The target was ribosomal RNA small subunit methyltransferase E from Flammeovirgaceae. The site was a surface built mostly of loops, with a few residues from strands and helices, and the binder was a nanobody of 112 residues. All structures and effects on binding described here were inferred by computation, and none was observed experimentally.

Target sequence: MNLILFDQEELSENKIPIHDYRSKHIIKVLRAQIGDKVDIGIINKEKGKATIKSIDKEFIHISTSFFKEQIQIHPIAIILGYIRPVNVQRVVKDLATLGVSEIKFVGTEKGEKSYAQSKMYSLENLEKYLIEGAEQAFSSLLTKVSFFKNLEECLKTIDNHSNKVALDNYEATEKLSEGKFPQQKTILAIGSERGWSDMERKLFRTNKFILSSLGNRVLRSETACVSAVSVTLSKMRLI

Starting nanobody, numbered sequentially rather than by an antibody scheme: EVQLVESGGGLVQAGGSLRLSCVASGIDLDNVGLAWYRQPPGNERDWVATILGDKIEYADSVKGRFTVSRDNAKNTLYLQMNSLEPEDTATYYCWDLLSDIWGQGTLVTVSS

Predicted complex (target, then binder):
Amino acid sequence: MNLILFDQEELSENKIPIHDYRSKHIIKVLRAQIGDKVDIGIINKEKGKATIKSIDKEFIHISTSFFKEQIQIHPIAIILGYIRPVNVQRVVKDLATLGVSEIKFVGTEKGEKSYAQSKMYSLENLEKYLIEGAEQAFSSLLTKVSFFKNLEECLKTIDNHSNKVALDNYEATEKLSEGKFPQQKTILAIGSERGWSDMERKLFRTNKFILSSLGNRVLRSETACVSAVSVTLSKMRLI
Amino acid sequence: EVQLVESGGGLVQAGGSLRLSCVASGIDLDNVGLAWYRQPPGNERDWVATILGDKIEYADSVKGRFTVSRDNAKNTLYLQMNSLEPEDTATYYCWDLLSDIWGQGTLVTVSS
């Protein structure tokens, strides 16, 4: 992990508390010395370098220099059925690393209702993995996360000037890799492990989503997310 | 809150030029994907150009005539429109692809 992200306020005094996990990372993992430069970023703002000026028992003292350059986050939003809580941390980190702009979690009719109540879905917990994913990708821009009771509520929040695709193995009319992506943004829907209901497929069609497949093999949620996003980004010529 | 305000529209003679502005607030232009769209009278919105990071793309219909630029100090995106044709008559919008916020639009009328 090369990039270290901060809130803007955390760097306002050019020092990092010595017991902060980022100070421990700088000292113990990066083994940085006085005069060394470390890659830093301000969340949802610019990236830059921190030069280590001194280390005392309370702080690492730094100077900072920020760049106007930016790492692009992709204009792809994911509608994701709540998945098993044990998997959500990895999926969120992977999607953030791929640079999706937003994850919209939705309750699904076939999904386990208790998943949404898990502490694994707390914003505090997910934010950690959003930050880790952005740091891995060398990006200061975070994926946004939002939560919806059901698909219908989520669909009220999407714009009509997007490519709209839902993964479905039962009633897909085309393969994802064969789809056309003429719009500058994509909304990609991926169901929970048990997929979408008939009513949810009707909602997708009513909202002009194309139902697409990602092949004939049954994919785990994390594999489906990574694969579908990667194919979609390639089709949009973003990778 | 993110806000986008377009300006610079007006009446222009065919062959003329016009520069549109999109002033952003609540976001930093360095960190966003923005697009210009236009809506001809009685028609749907059509894509014009996109700036996403360092990459700028143009619709075929405007390529070579329109240029996107930005001024990060003023938090402003520009659309320079040259060699205007009557078919360019439309309300022009800027759109933040990542937050789904649209501006209110600025009307461009190209007379022949």
């Amino acid at each position: 992990m090369n990039l270290i992200l901060f809130d803007q306020e955390e760097l306002s005094e050019n020092k990092i508390p010595i017991h902060d996990y980022r100070s421990k990372h700088i000292i113990k993992v990066l083994r940085a010395q006085i005069g060394d430069k470390v890659d830093i970023g301000i969340i949802n703002k610019e990236k830059g370098k921190a030069t280590i000026k001194s280390i005392d028992k309370e702080f690492i003292h730094i100077s900072t220099s920020f760049f106007k350059e930016q790492i692009q986050i992709h204009p792809i939003a994911i509608i994701l059925g709540y998945i098993r809580p044990v998997n959500v941390q990895r999926v969120v980190k992977d999607l953030a690393t791929l640079g999706v702009s937003e994850i919209k979690f939705v309750g699904t009719e076939k999904g386990e209702k208790s998943y949404a109540q898990s502490k694994m879905y707390s914003l505090e917990n997910l934010e950690k993995y959003l930050i880790e994913g952005a740091e891995q990708a060398f990006s200061s821009l975070l994926t946004k996360v939002s939560f919806f009771k059901n698909l219908e509520e989520c669909l009220k929040t999407i714009d009509n000037h997007s490519n709209k695709v839902a993964l479905d193995n039962y009633e897909a009319t085309e393969k994802l890799s064969e789809g056309k992506f003429p719009q500058q943004k994509t909304i990609l829907a991926i169901g929970s492990e048990r997929g979408w209901s008939d009513m949810e497929r009707k909602l997708f069609r009513t909202n002009k989503f194309i139902l697409s497949s990602l092949g004939n093999r049954v994919l785990r949620s994390e594999t489906a997310c990574v694969s579908a996003v990667s194919v979609t980004l390639s089709k949009m010529r973003l990778i | 809150e993110v806000q986008l305000v377009e300006s610079g529209g007006g009446l222009v003679q065919a062959g003329g030029s016009l520069r549109l502005s999109c002033v952003a607030s609540g976001i930093d232009l360095d960190n966003v994907g923005l697009a210009w769209y236009r809506q001809p009278p009685g028609n749907e919105r059509d894509w014009v150009a996109t700036i996403l990071g360092d990459k700028i793309e143009y619709a075929d219909s405007v390529k070579g005539r329109f240029t996107v630029s930005r001024d990060n100090a003023k938090n402003t995106l520009y659309l320079q429109m040259n060699s205007l044709e009557p078919e360019d008559t439309a309300t022009y919008y800027c759109w933040d692809l990542l937050s789904d916020i649209w501006g209110q639009g600025t009307l461009v009328t190209v007379s022949s």

In the starting model, CDR3 lay against the target's nonpolar Ile73 and Pro75 and reached its Asp159, His161 and Lys185. CDR2 and the framework met target Gln184, while CDR1 sat by target Leu141. Each candidate was made from the incumbent, the best design at that point, and compared with it.

The first candidate was G53L+L98F. Gly53 in CDR2 had grazed target Gln70, and Leu98 in CDR3 had rested on target Ile73 and Pro75. The pair was expected to reduce affinity sharply, and no reliable pose emerged. Added bulk at either position may have crowded the interface.

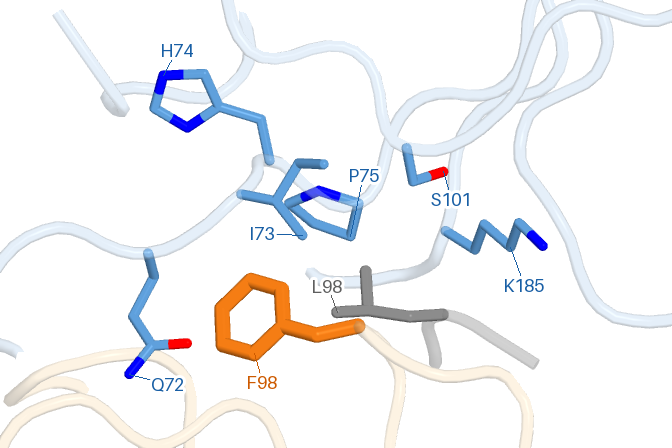
L98F near target Ile73 and Pro75, with the old side chain gray, the new one orange and target residues blue. Throughout, dashed lines are the polar contacts of just the one model drawn; the text goes by what most predictions agree on, which may be fewer bonds.

In N31T+L52F+L98A, CDR1's Asn31 had hydrogen-bonded to the target backbone at Asn44 and Lys45 and touched Leu141, while the binder's Leu52 and Leu98 shared target Pro75. Affinity was expected to fall steeply. The nanobody could not be placed with confidence, so the cause remained unresolved.

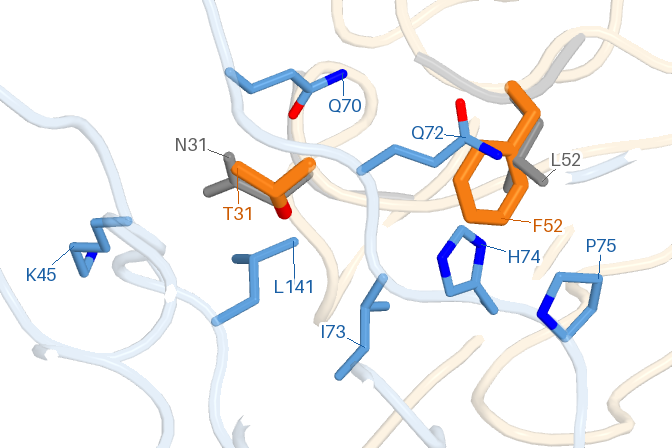
L52F and N31T overlaid on the earlier pose, near target Lys45, Pro75 and Leu141.

D28S+L29Y+T50N changed two CDR1 residues without steady contacts, along with CDR2's Thr50, which had hydrogen-bonded to target Gln184. A large reduction in affinity was expected, with no dependable pose. Position 50 was the natural suspect, although this candidate did not isolate it.

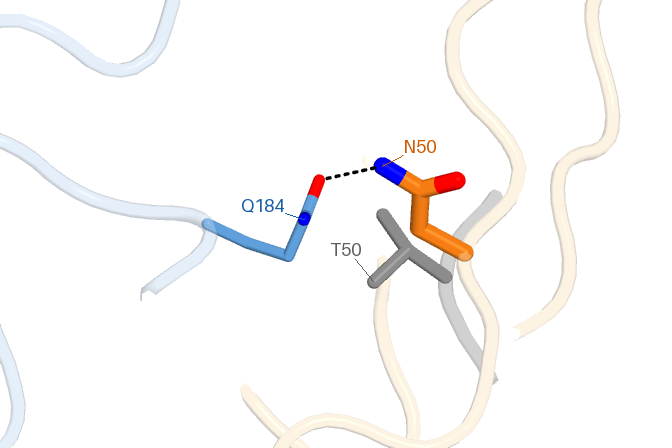
T50N beside target Gln184.

N31A+G53L+E57Q removed the binder amide that bonded to target Asn44 and Lys45, and replaced Gly53 and Glu57, which had brushed target Gln70 and Gln184, respectively. It was expected to reduce affinity greatly. No clear binding mode remained to show whether the lost amide or the CDR2 changes mattered more.

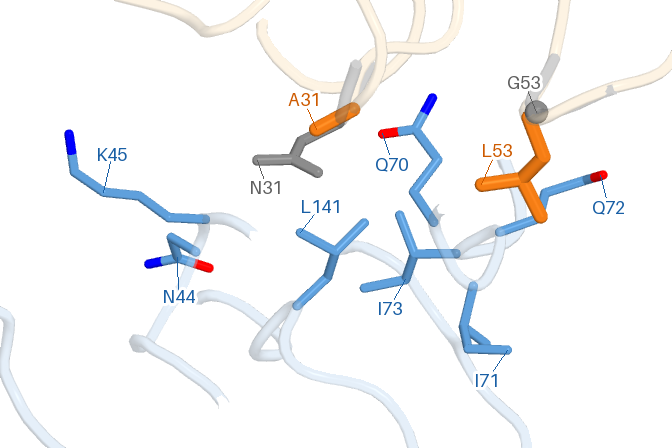
N31A and G53L overlaid on the earlier pose, near target Asn44, Lys45 and Gln70.

S99N changed a CDR3 serine that had no lasting contact with the target. It was expected to enhance affinity and became the incumbent. Asn99 hydrogen-bonded to target Lys144, probably because an amide reaches farther than a serine hydroxyl. Elsewhere, binder Lys55 gained a hydrogen bond to the backbone of target Arg237, and binder Asp100 traded its salt bridge with target Lys185 for contact with target Asp159.

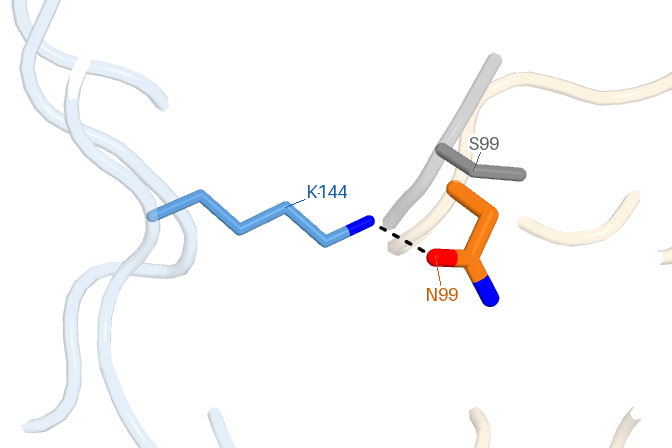
S99N beside target Lys144.

T50L replaced the CDR2 threonine that both leaned on and hydrogen-bonded to target Gln184. This change alone was expected to reduce affinity severely, and the pose became uncertain. Leucine is larger and has no hydroxyl, and either difference could have spoiled the fit against the glutamine.

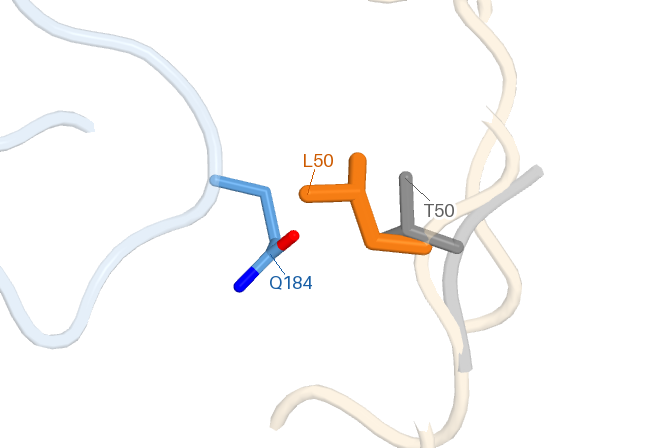
T50L overlaid on the earlier pose, beside target Gln184.

T50S+L52T+K55Q lay wholly in CDR2, where Thr50 had engaged target Gln184, Leu52 had touched target Gln72 and Pro75, and Lys55 had bonded to the backbone of target Arg237. Expected affinity was much reduced, without a convincing pose. Keeping a hydroxyl at position 50 was apparently insufficient in this combination.

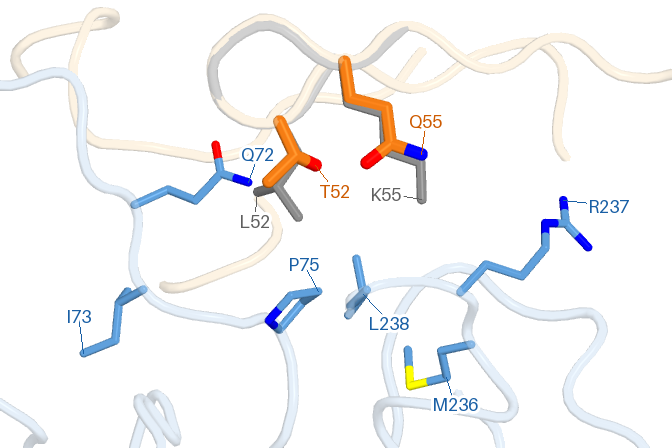
L52T and K55Q overlaid on the earlier pose, near target Gln72, Pro75 and Arg237.

D30G removed a CDR1 aspartate that formed a salt bridge with target Lys68. Affinity was expected to stay about the same, and the incumbent was retained. Gly30 only skimmed target Gln70. The bridge may have contributed little, as is common when water competes for both charges.

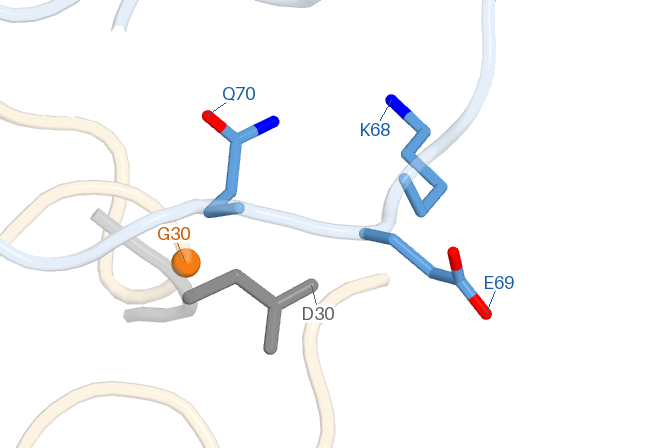
D30G near target Lys68, Glu69 and Gln70.

D30S+N31M replaced the same aspartate and its neighbor Asn31, which by then touched only target Leu141. The pair was expected to enhance affinity and was carried forward. Ser30 made glancing contact with target Gln72, while Met31 lay against target Lys45, Glu46 and Leu141. Methionine's long, flexible side chain plausibly buried more nonpolar surface, though it was never tested without Ser30.

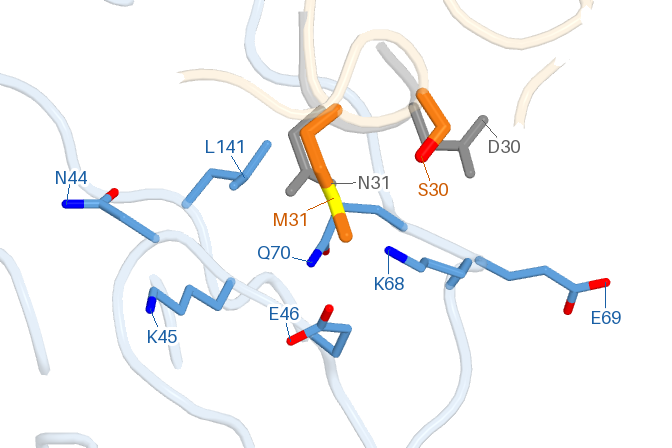
N31M and D30S near target Lys45, Glu46, Lys68 and Leu141.

Next came E57Y+L97Y. CDR2's Glu57 had formed a salt bridge with target Arg237, and CDR3's Leu97 had sat against target Pro75 and Gln184, its backbone hydrogen-bonded to target Lys185. The changes were expected to reduce affinity drastically and yielded no trustworthy pose. A ring may not have fitted the leucine's space, but loss of the charge pair could also have contributed.

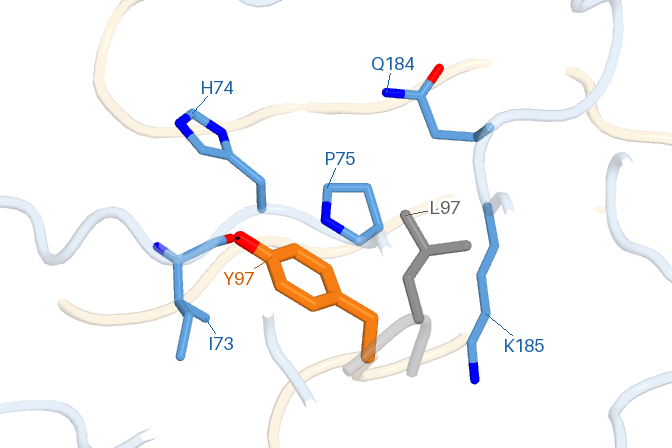
L97Y near target Pro75, Gln184 and Lys185.

T50H put an imidazole in place of the threonine bonded to target Gln184. A steep reduction in affinity was expected. His50 kept a hydrogen bond to that glutamine, but binder Tyr37, Glu57 and Leu97 lost their contacts with target Gln183, Arg237 and Pro75, respectively. Taken with T50L, this suggested that the position needed a compact side chain, and that hydrogen bonding could not compensate for bulk.

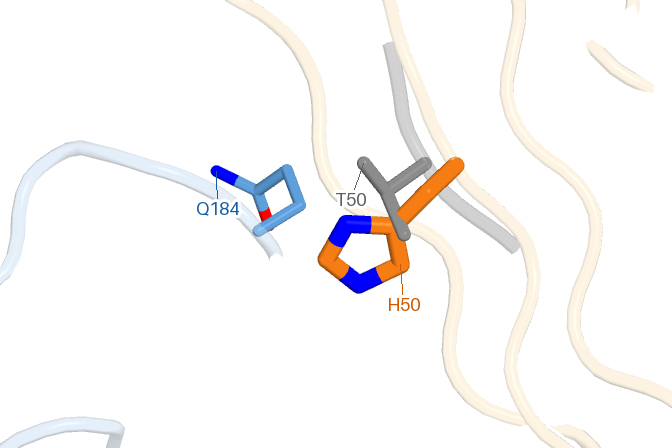
T50H beside target Gln184.

L34M+E57R+L98I spanned all three CDRs. Leu34 had no regular target contact, Glu57 paired with target Arg237, and Leu98 covered target Ile73 and Pro75. This candidate was expected to enhance affinity and took over as the incumbent. Met34 still lacked a steady partner, Arg57 hydrogen-bonded to the backbone of target Met236, and Ile98 added target Ser101 to the leucine's contacts. The backbone of binder Ser30 gained a bond to target Gln72, while binder Leu52 left target Pro75 and binder Lys55 lost its bond to target Arg237. Isoleucine's branching or arginine's reach may have helped, but their contributions could not be separated.

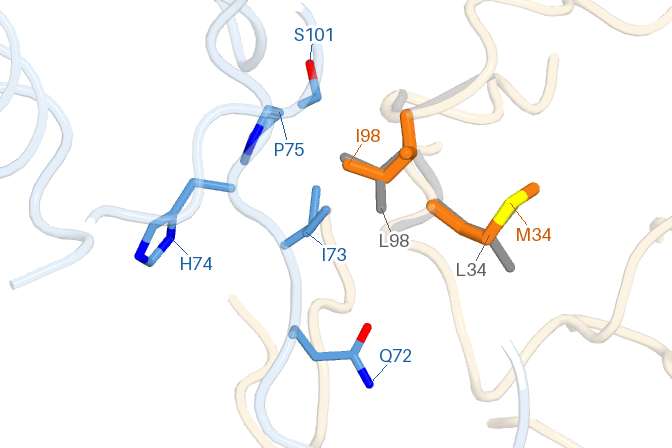
L98I and L34M, with target Ile73, Pro75 and Ser101.

W95Q replaced the CDR3 tryptophan lying across target Asp159, His161 and Lys185. It was expected to reduce affinity greatly. Gln95 hydrogen-bonded to target Asp159, which apparently could not replace the broad contact of an indole ring.

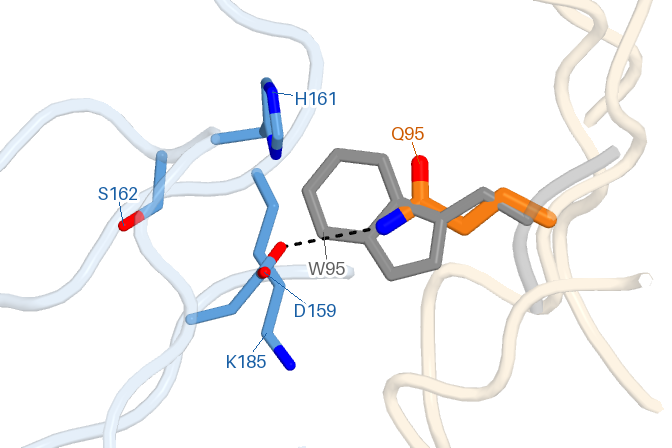
W95Q near target Asp159, His161 and Lys185.

In G33S+R57N, CDR1's Gly33 had lightly touched target Gln72, and Arg57 had reached the backbone of target Met236. Expected affinity dropped sharply. Ser33 merely brushed target Ile73 and Pro75, and Asn57 held no stable contact. Asparagine was probably too short to span the gap, though the serine may have had its own cost.

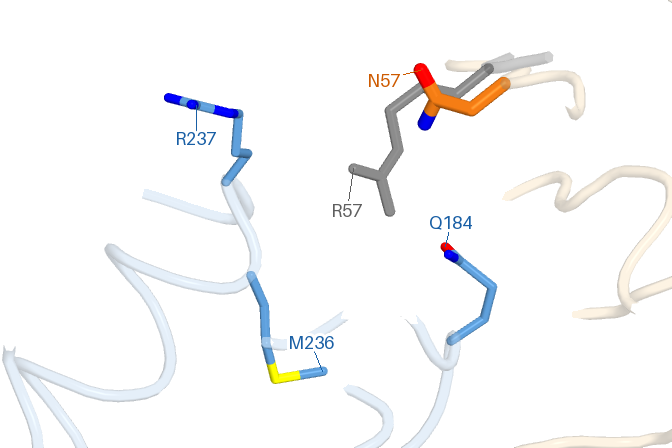
R57N near target Gln184, Met236 and Arg237.

M31A+L52F+G53L changed the methionine lying on target Lys45, Glu46, Gln70 and Leu141, plus two CDR2 residues beside target Gln72. Together they were expected to reduce affinity strongly. Ala31 kept only faint contacts, although Phe52 spread over target Gln72, His74, Pro75 and Leu238. Binder Leu53 and the backbone of binder Val32 also engaged target Gln72, but binder Asp28 and Arg57 lost their links to target Lys68 and Met236. The new contacts seemingly failed to offset those losses and the missing methionine.

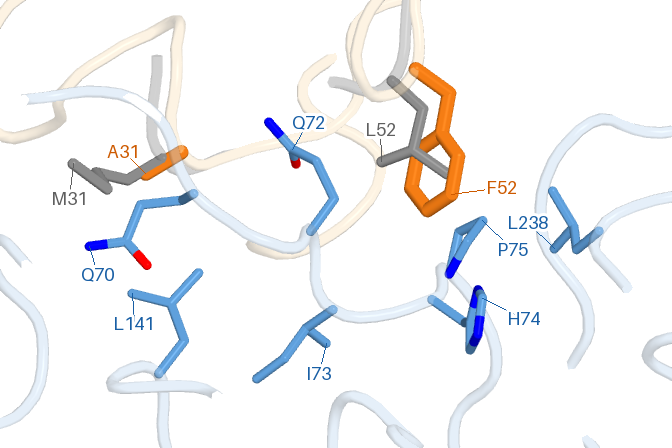
M31A and L52F near target Gln72, Pro75, Leu141 and Leu238.

G33A+L52A+L97A put alanine at two positions facing target Gln72 and at the leucine against target Pro75 and Gln184. Affinity was expected to be far lower, and no pose was well defined. Trimming both leucines probably removed useful nonpolar contact, although a cost from Ala33 could not be excluded.

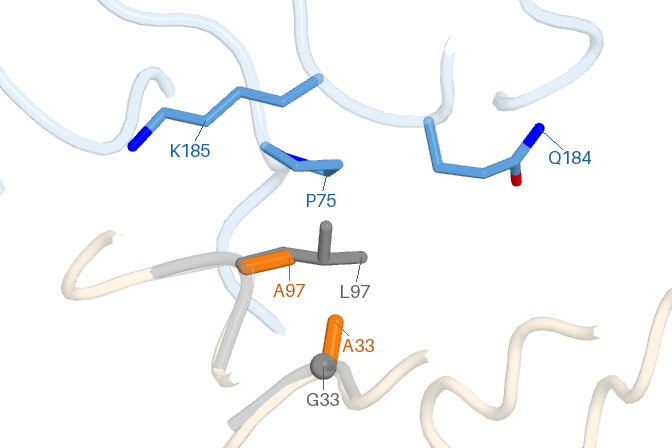
L97A and G33A overlaid on the earlier pose, near target Pro75, Gln184 and Lys185.

L97S changed only that CDR3 leucine, which touched target Pro75 and Gln184 and bonded through its backbone to target Lys185. It was expected to reduce affinity severely, leaving the nanobody without a reliable placement. Serine offers the same backbone groups, so the likely cause was the loss of the nonpolar side chain.

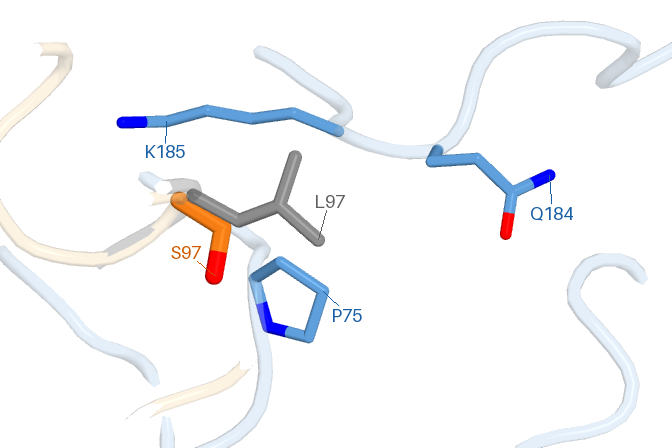
L97S overlaid on the earlier pose, near target Pro75, Gln184 and Lys185.

The best design overall carried D30S+N31M+L34M+E57R+L98I+S99N. Its interface was modelled with confidence, and these changes together were expected to enhance affinity greatly over the start.

Final sequence: EVQLVESGGGLVQAGGSLRLSCVASGIDLSMVGMAWYRQPPGNERDWVATILGDKIRYADSVKGRFTVSRDNAKNTLYLQMNSLEPEDTATYYCWDLINDIWGQGTLVTVSS

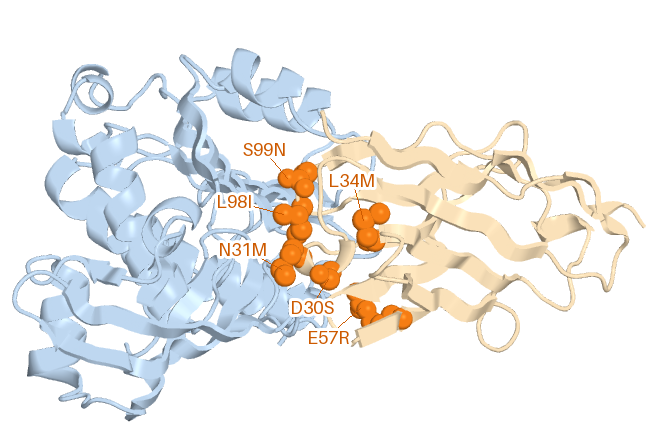
The whole final complex, with the target pale blue, the binder pale orange and side chains that differ from the start as orange spheres.

Against this target, the predictions favored a nonpolar CDR3 core: a broad aromatic at binder position 95 over target Asp159, His161 and Lys185, and branched aliphatic side chains at 97 and 98 around target Pro75. They also favored a compact, polar threonine at 50 facing target Gln184, and an asparagine at 99 reaching target Lys144. Single changes supported the choices at 50, 95, 97 and 99, whereas the case for the binder's Met31, Arg57 and Ile98 rested on combinations. The framework contributed contacts that were never varied, with Tyr37 and Trp47 at target Gln184, and Arg45 and Trp102 at target His161.

The predictions argued against enlarging binder position 50 or trading the binder's Trp95 or Leu97 for smaller polar residues. Every candidate that altered the binder's Gly33, Leu52 or Gly53 also fared poorly, though always alongside other changes. The salt bridges from binder positions 30 and 57 appeared dispensable, so the models seemed to reward a close fit more than the preservation of every charge pair.